Designing a minibinder for Spirochaeta thermophila ClpS

The target is the ATP-dependent Clp protease adapter protein ClpS from Spirochaeta thermophila.

Target sequence: MEDIAAREGTVAEEWTPLFEEEEAVEEETEVSEPEMYWVVLLNDDFTPMEFVVDILVDIFHKDRVEATKIMLTVHRTGKGKVATYPYDIAVTKVAQVHRRAREAGHPLRCTVEKA

Starting binder sequence: SVSNLTPEEYAERYKEMYKRLVELSDRVDEYEEQGMSPEALAEAKRYFIMALEAIMAEVEAYKNQ

All structures and binding effects described here are inferred by computation, not observed in experiments.

1. Problem: The starting binder, our first baseline, receives Tyr18Glu and Phe48Gln. Tyr18, in helix 1, packs against target Met49, Leu72 and His75 and hydrogen-bonds to His75. Phe48, in helix 2, lies against target Val65, Thr68, Lys69 and Leu72. Is this change predicted to be neutral for binding? Solution: No, it is strongly detrimental. No reliable binding arrangement emerges, probably because polar side chains cover these largely nonpolar surfaces poorly.

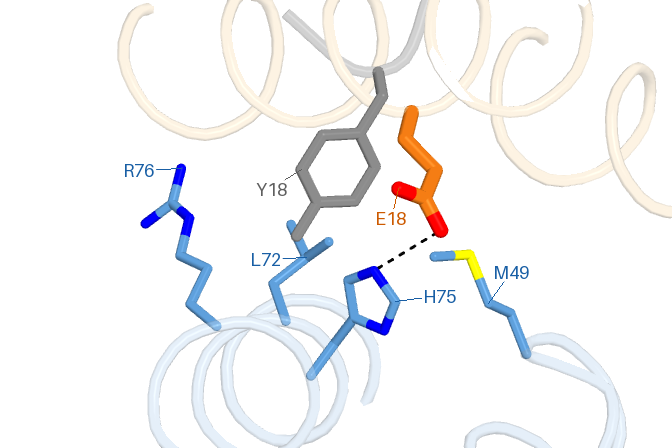
Tyr18Glu beside target Met49, Leu72, His75 and Arg76, with the old side chain gray, the new one orange and target residues blue. Here and below, any dashes link polar atoms that lie close in one sampled model; the discussion ignores those that don't recur across predictions.

2. Problem: Binder Tyr14 grazes target Met49 and His75, while Lys45 rests on target Val65. Are Tyr14Met and Lys45Phe expected to be harmful or helpful? Solution: Very harmful, apparently. The binder cannot be placed with confidence. A rigid ring may fit beside Val65 less easily than flexible lysine, though losing the tyrosine could also matter.

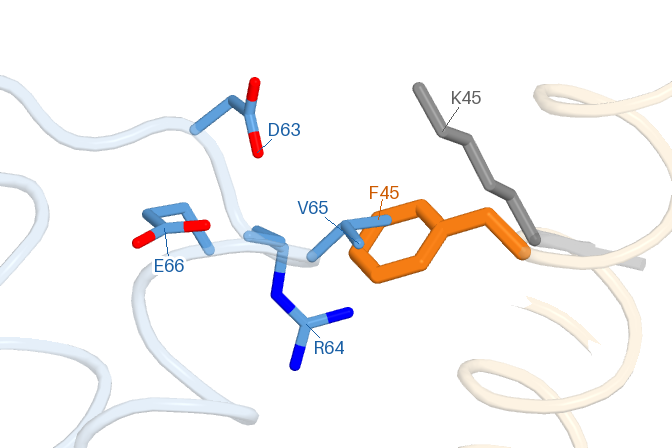
Lys45Phe, overlaid on the baseline pose, near target Asp63, Arg64, Val65 and Glu66.

3. Problem: Binder Val28 touches target Lys69, which also belongs to the patch under Phe48. Do Val28Ala and Phe48Ile compromise predicted recognition of the target? Solution: Yes, severely, and the docking becomes uncertain. Alanine offers less surface, and isoleucine, branched close to the backbone, may sit awkwardly here.

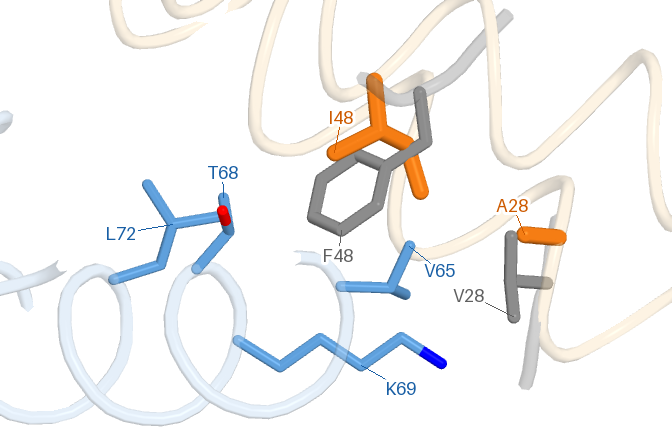
Phe48Ile and Val28Ala with target Val65, Thr68, Lys69 and Leu72.

4. Problem: Binder Glu32 forms a salt bridge with target Lys69, and Ile49 packs against target Arg64 and Val65. Is modelled binding preserved, improved or reduced following Glu32Lys and Ile49Val? Solution: Greatly reduced, with no dependable pose. The charge reversal probably repels Lys69, while valine shortens the side chain available for packing.

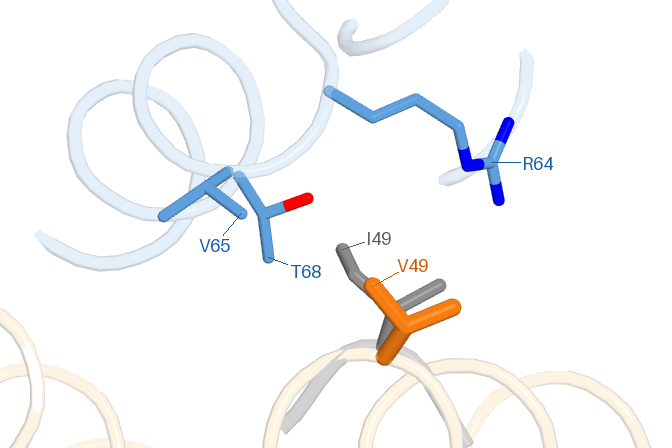
Ile49Val near target Arg64, Val65 and Thr68.

5. Problem: Binder Asp26 has no lasting target contact, whereas Glu32 pairs with target Lys69. Does predicted binding get worse or better with Asp26Glu and Glu32Gln? Solution: Much worse, most likely. The model settles on no clear arrangement. Glutamine keeps roughly the shape of glutamate, so the missing charge is a plausible cause, although Asp26Glu may contribute.

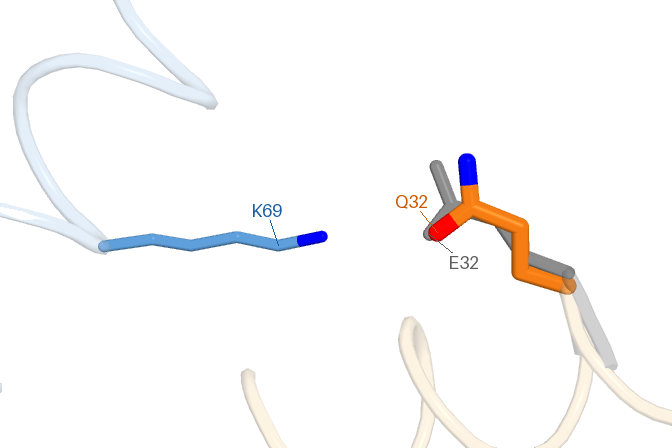
Glu32Gln, overlaid on the baseline pose, beside target Lys69.

6. Problem: In helix 2, binder Ile49 lies against target Arg64 and Val65, and Glu53 makes a salt bridge to that arginine. Are Ile49Leu and Glu53Ala computed to be neutral? Solution: No, they are highly detrimental, leaving the binder's position unresolved. Alanine cannot pair with Arg64, and leucine's different branching may disturb the neighbouring packing.

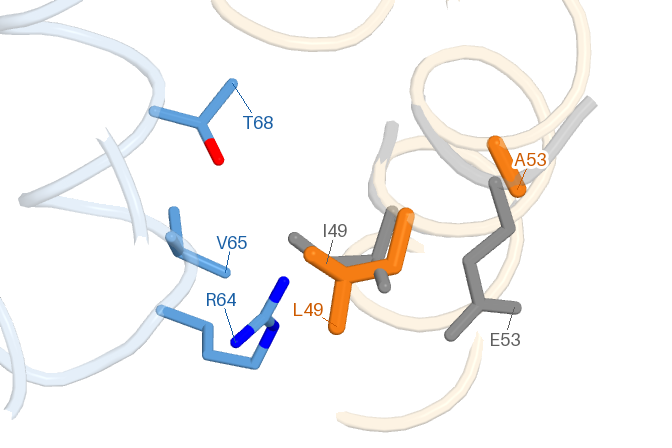
Ile49Leu and Glu53Ala with target Arg64, Val65 and Thr68.

7. Problem: Binder Asp29 makes a salt bridge with target Lys69, and Leu52 sits on target Thr68. Are Asp29Glu and Leu52His harmful or helpful to predicted binding? Solution: Very harmful, it seems, and no trustworthy complex results. Glutamate keeps the charge but reaches farther, while histidine puts a polar ring where leucine packed. Either could spoil the fit.

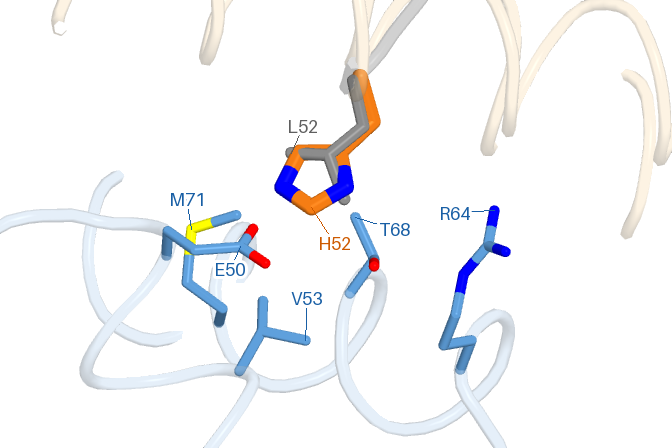
Leu52His among target Glu50, Val53, Arg64, Thr68 and Met71.

8. Problem: Binder Asp29 pairs with target Lys69, while Glu60, in helix 2, has no consistent partner on the target. Do Asp29Thr and Glu60Arg compromise modelled recognition? Solution: No, recognition improves greatly, and this design becomes the baseline. Thr29 hydrogen-bonds to Lys69, and Arg60 gains a salt bridge with target Glu50. Swapping a like charge for an opposite one near Glu50 plausibly helps, but the two substitutions cannot be credited separately.

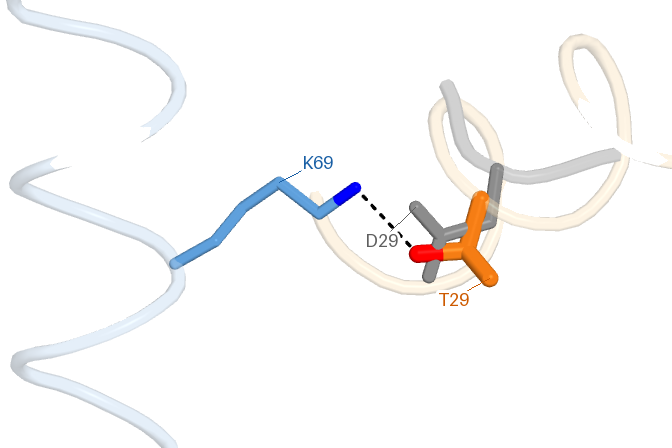
Asp29Thr beside target Lys69.

9. Problem: In the new baseline, binder Leu21 packs against target Leu72, and Leu52 against target Thr68. Is predicted binding preserved, improved or reduced following Leu21Thr and Leu52Val? Solution: Sharply reduced. Thr21 only brushes Leu72, Val52 touches Thr68 and Leu72, and the binder shifts. Its Tyr14 gains packing and a hydrogen bond with target His75, and its Met56 reaches target Met49. However, binder Tyr18 loses target Met49, Val22 loses target Arg76, and Glu32 loses its salt bridge to target Lys69. The shorter side chains seem to seat the helices less well.

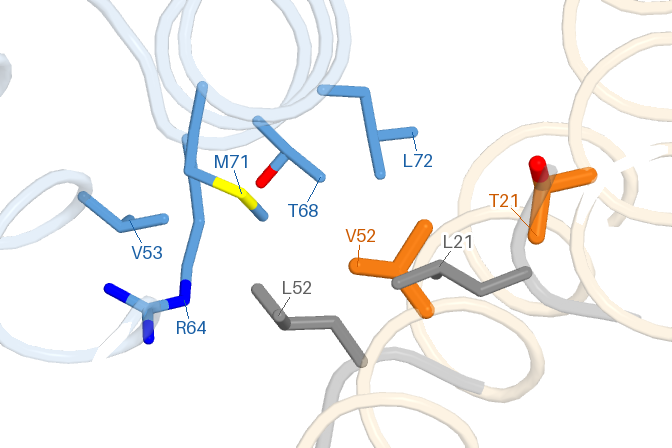
Leu52Val and Leu21Thr with target Val53, Arg64, Thr68, Met71 and Leu72.

10. Problem: Binder Asp26 now lightly touches target Arg76, and Phe48 still covers target Val65, Thr68, Lys69 and Leu72. Should we expect worse or better binding with Asp26Ala and Phe48Gln? Solution: Far worse, most likely. Ala26 makes no persistent contact. Gln48 hydrogen-bonds to the Val65 backbone and packs on Val65 and Thr68, but leaves Lys69 and Leu72. That bond may not repay the cost of burying a polar group and removing an acid near Arg76.

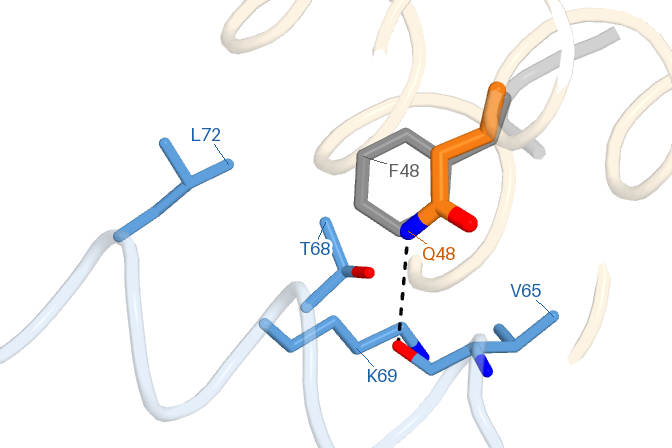
Phe48Gln against target Val65, Thr68, Lys69 and Leu72.

11. Problem: Binder Val22 rests against target Arg76, and Ile55 just reaches target Met49. Is adding Val22Arg and Ile55Lys predicted to be neutral? Solution: No, it is very detrimental, and no convincing pose appears. Arg22 would bring positive charge toward Arg76, while Lys55 would put a charge near nonpolar Met49.

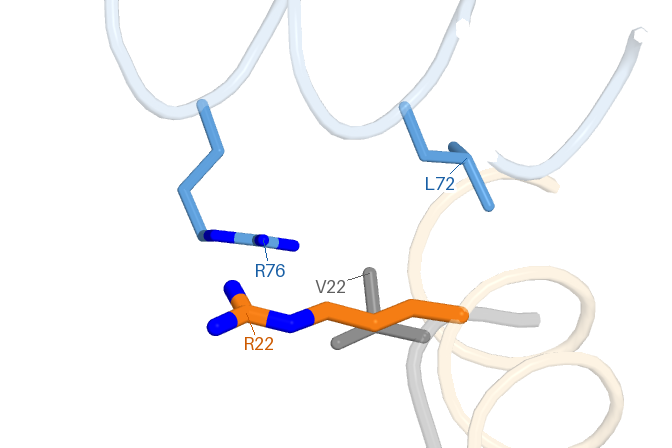
Val22Arg near target Leu72 and Arg76.

12. Problem: Binder Ser25 skims target Lys69 and Leu72, and Met56 packs against target Glu50. Are Ser25Glu and Met56His computed to be harmful or helpful? Solution: Very harmful, apparently. Glu25 packs against Lys69 and Leu72 and forms a salt bridge with target Arg76, while His56 packs against and hydrogen-bonds to Glu50. Binder Tyr18, however, loses its hydrogen bond to target His75. That loss may matter, but the contacts do not readily explain so large a decline.

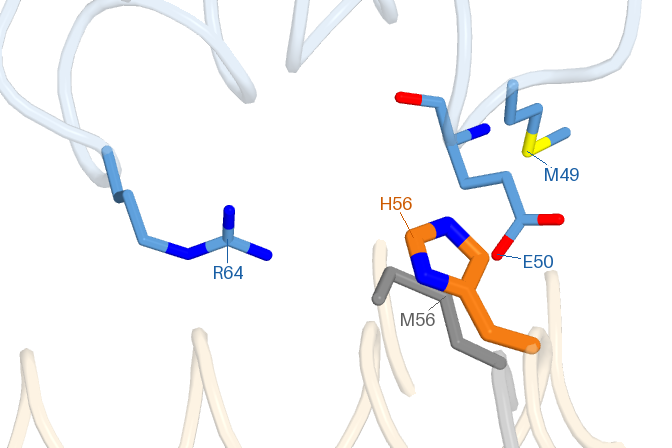
Met56His with target Met49, Glu50 and Arg64.

13. Problem: Again binder Ser25 starts at the edge of target Lys69 and Leu72, with Met56 on target Glu50. Do Ser25Asn and Met56Leu compromise predicted recognition? Solution: Yes, badly, and the binding mode is left in doubt. Both designs that enlarge Ser25 fare poorly, suggesting limited room, although both also replace Met56.

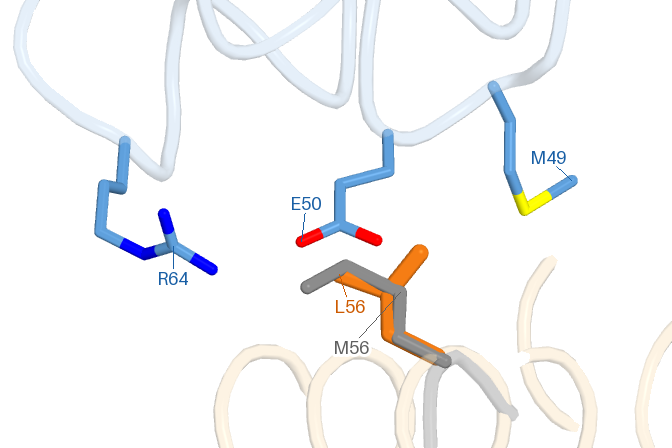
Met56Leu, overlaid on the baseline pose, near target Met49, Glu50 and Arg64.

14. Problem: Binder Leu21 contacts target Leu72, and Thr29 hydrogen-bonds to target Lys69. Is modelled binding preserved, improved or reduced following Leu21Ile and Thr29Asp? Solution: Heavily reduced, without a credible docking. Isoleucine, like threonine before it, branches near the backbone and may reach Leu72 poorly. The cost of restoring Asp29 cannot be separated from this.

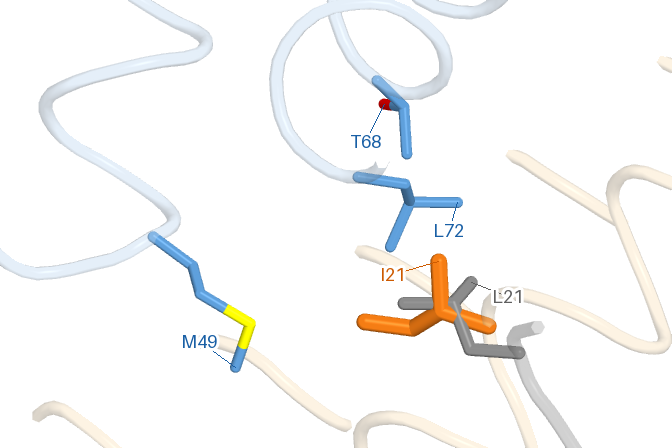
Leu21Ile near target Met49, Thr68 and Leu72.

15. Problem: Binder Lys45 lies along target Val65, and Leu52 meets target Thr68. Does computed binding get worse or better with Lys45Leu and Leu52Val? Solution: Much worse, most likely, and no firm pose is found. Valine may be too short to hold helix 2 in place. Neither nonpolar replacement of Lys45 has helped, so its flexibility or charge may matter too.

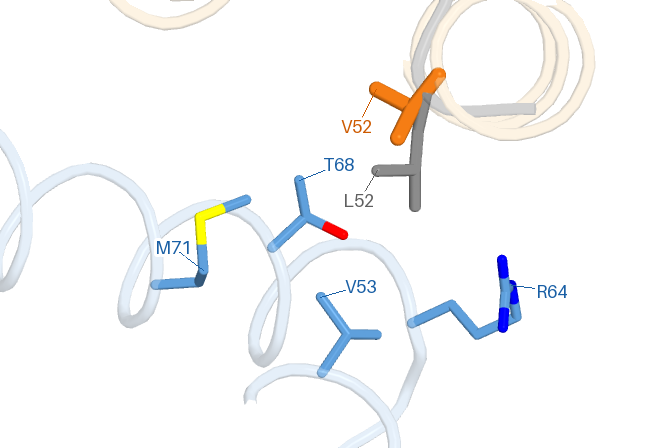
Leu52Val, overlaid on the baseline pose, with target Val53, Arg64, Thr68 and Met71.

16. Problem: Binder Val28 now only grazes target Val65 and Lys69, while Ile49 packs against target Arg64 and Val65. Are Val28Tyr and Ile49Val expected to be neutral for binding? Solution: No, they are strongly detrimental. The complex is poorly defined, perhaps because tyrosine crowds the interface edge while valine thins the packing nearby.

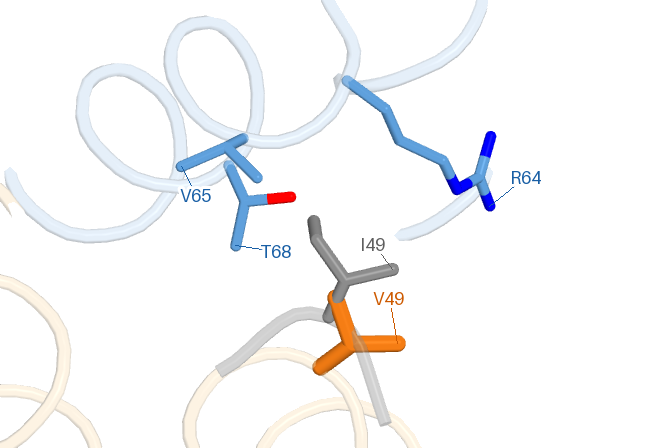
Ile49Val beside target Arg64, Val65 and Thr68.

17. Problem: Binder Tyr18 spans target Met49, Leu72 and His75, hydrogen-bonding to the last, and Val28 brushes target Val65 and Lys69. Are Tyr18Arg and Val28Pro harmful or helpful in the prediction? Solution: Very harmful, apparently, with no reliable placement. Arginine puts charge on a largely nonpolar patch, and proline, lacking a backbone amide hydrogen, may distort helix 1.

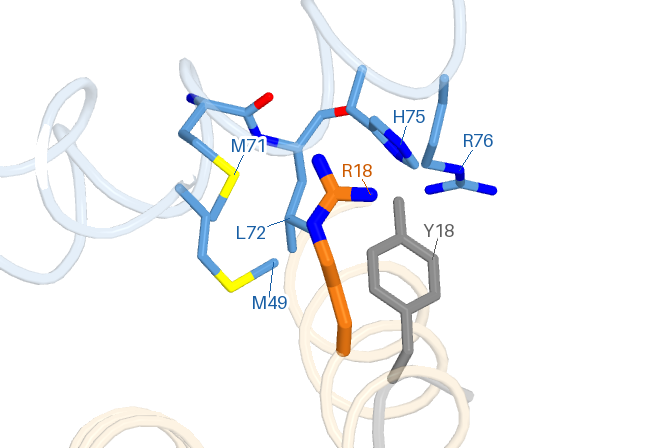
Tyr18Arg, overlaid on the baseline pose, among target Met49, Met71, Leu72, His75 and Arg76.

18. Problem: Binder Leu21 packs against target Leu72, and Glu53 pairs with target Arg64. Do Leu21Ile and Glu53Gln compromise predicted recognition? Solution: Yes, severely. The binder's position is again uncertain. Although both substitutions are conservative, one alters the shape presented to Leu72 and the other removes the charge facing Arg64, and either may be responsible.

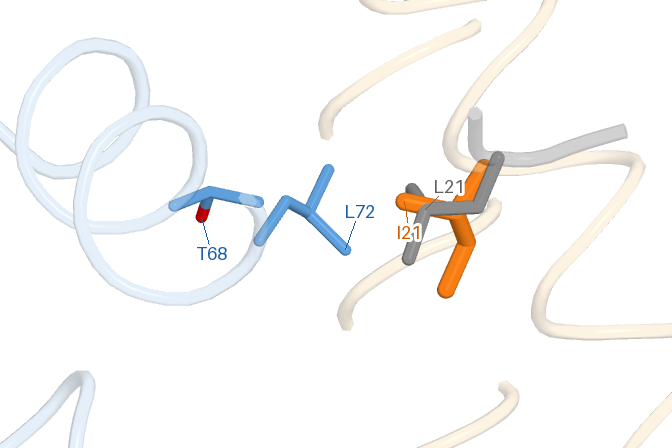
Leu21Ile with target Thr68 and Leu72.

19. Problem: Binder Phe48 covers target Val65, Thr68, Lys69 and Leu72, while Met56 touches target Glu50. Is predicted binding preserved, improved or reduced following Phe48Leu and Met56Phe? Solution: Improved, and this design becomes the baseline. Leu48 keeps only Thr68, while Phe56 spreads across target Met49, Glu50 and Val53. The broader packing at 56 may outweigh the loss at 48, where leucine stays nonpolar without isoleucine's early branching. Neither substitution is tested alone.

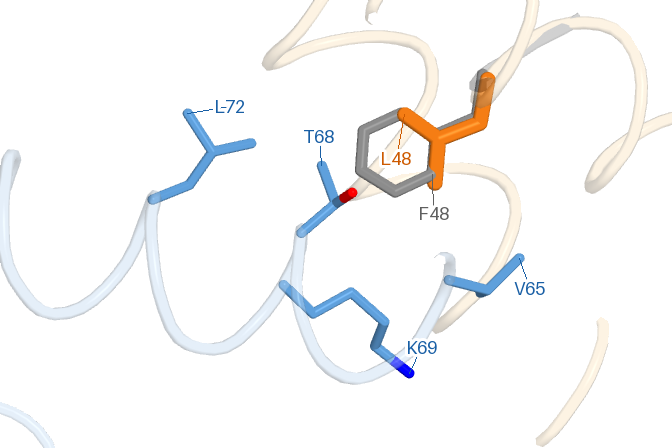
Phe48Leu against target Val65, Thr68, Lys69 and Leu72.

This last design is the best overall. It carries Asp29Thr, Phe48Leu, Met56Phe and Glu60Arg, has a confidently modelled interface, and is predicted to bind far better than the starting binder.

Final binder sequence: SVSNLTPEEYAERYKEMYKRLVELSDRVTEYEEQGMSPEALAEAKRYLIMALEAIFAEVRAYKNQ

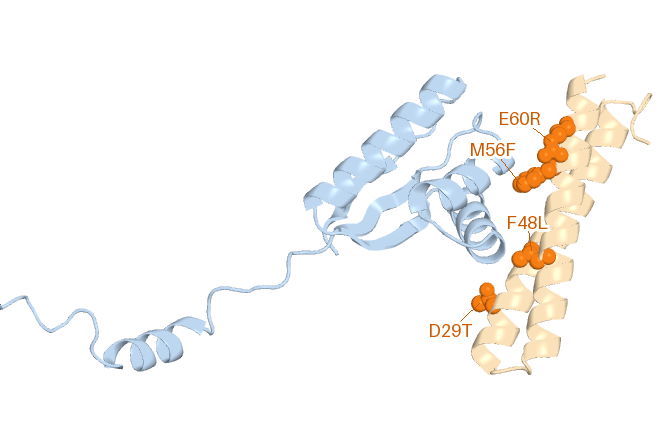
The final complex, with the target pale blue, the binder pale orange and side chains that differ from the start as orange spheres.

The predictions favor nonpolar packing bordered by complementary charges, though paired substitutions leave each position's share uncertain. On binder helix 1, they favor aromatic Tyr18 against target Met49, Leu72 and His75, with its hydrogen bond to His75, Leu21 on target Leu72, and Val22 on target Arg76. On helix 2, they favor Leu48 and Leu52 on target Thr68, Ile49 and flexible Lys45 on target Val65, and aromatic Phe56 across target Met49, Glu50 and Val53. Binder Tyr14 and Ile55 add packing on Met49.

Around this core, the preferred design offers acidic Asp26, Glu32 and Glu53 to target Arg76, Lys69 and Arg64 respectively, hydrogen-bonding Thr29 to target Lys69, and basic Arg60 to target Glu50. The predictions disfavor designs that remove those acids, put charge at binder positions 18, 22 or 55, introduce polar side chains at 48 or 52, enlarge Ser25, replace Val28, or shorten or rebranch the side chains at 21, 49 and 52.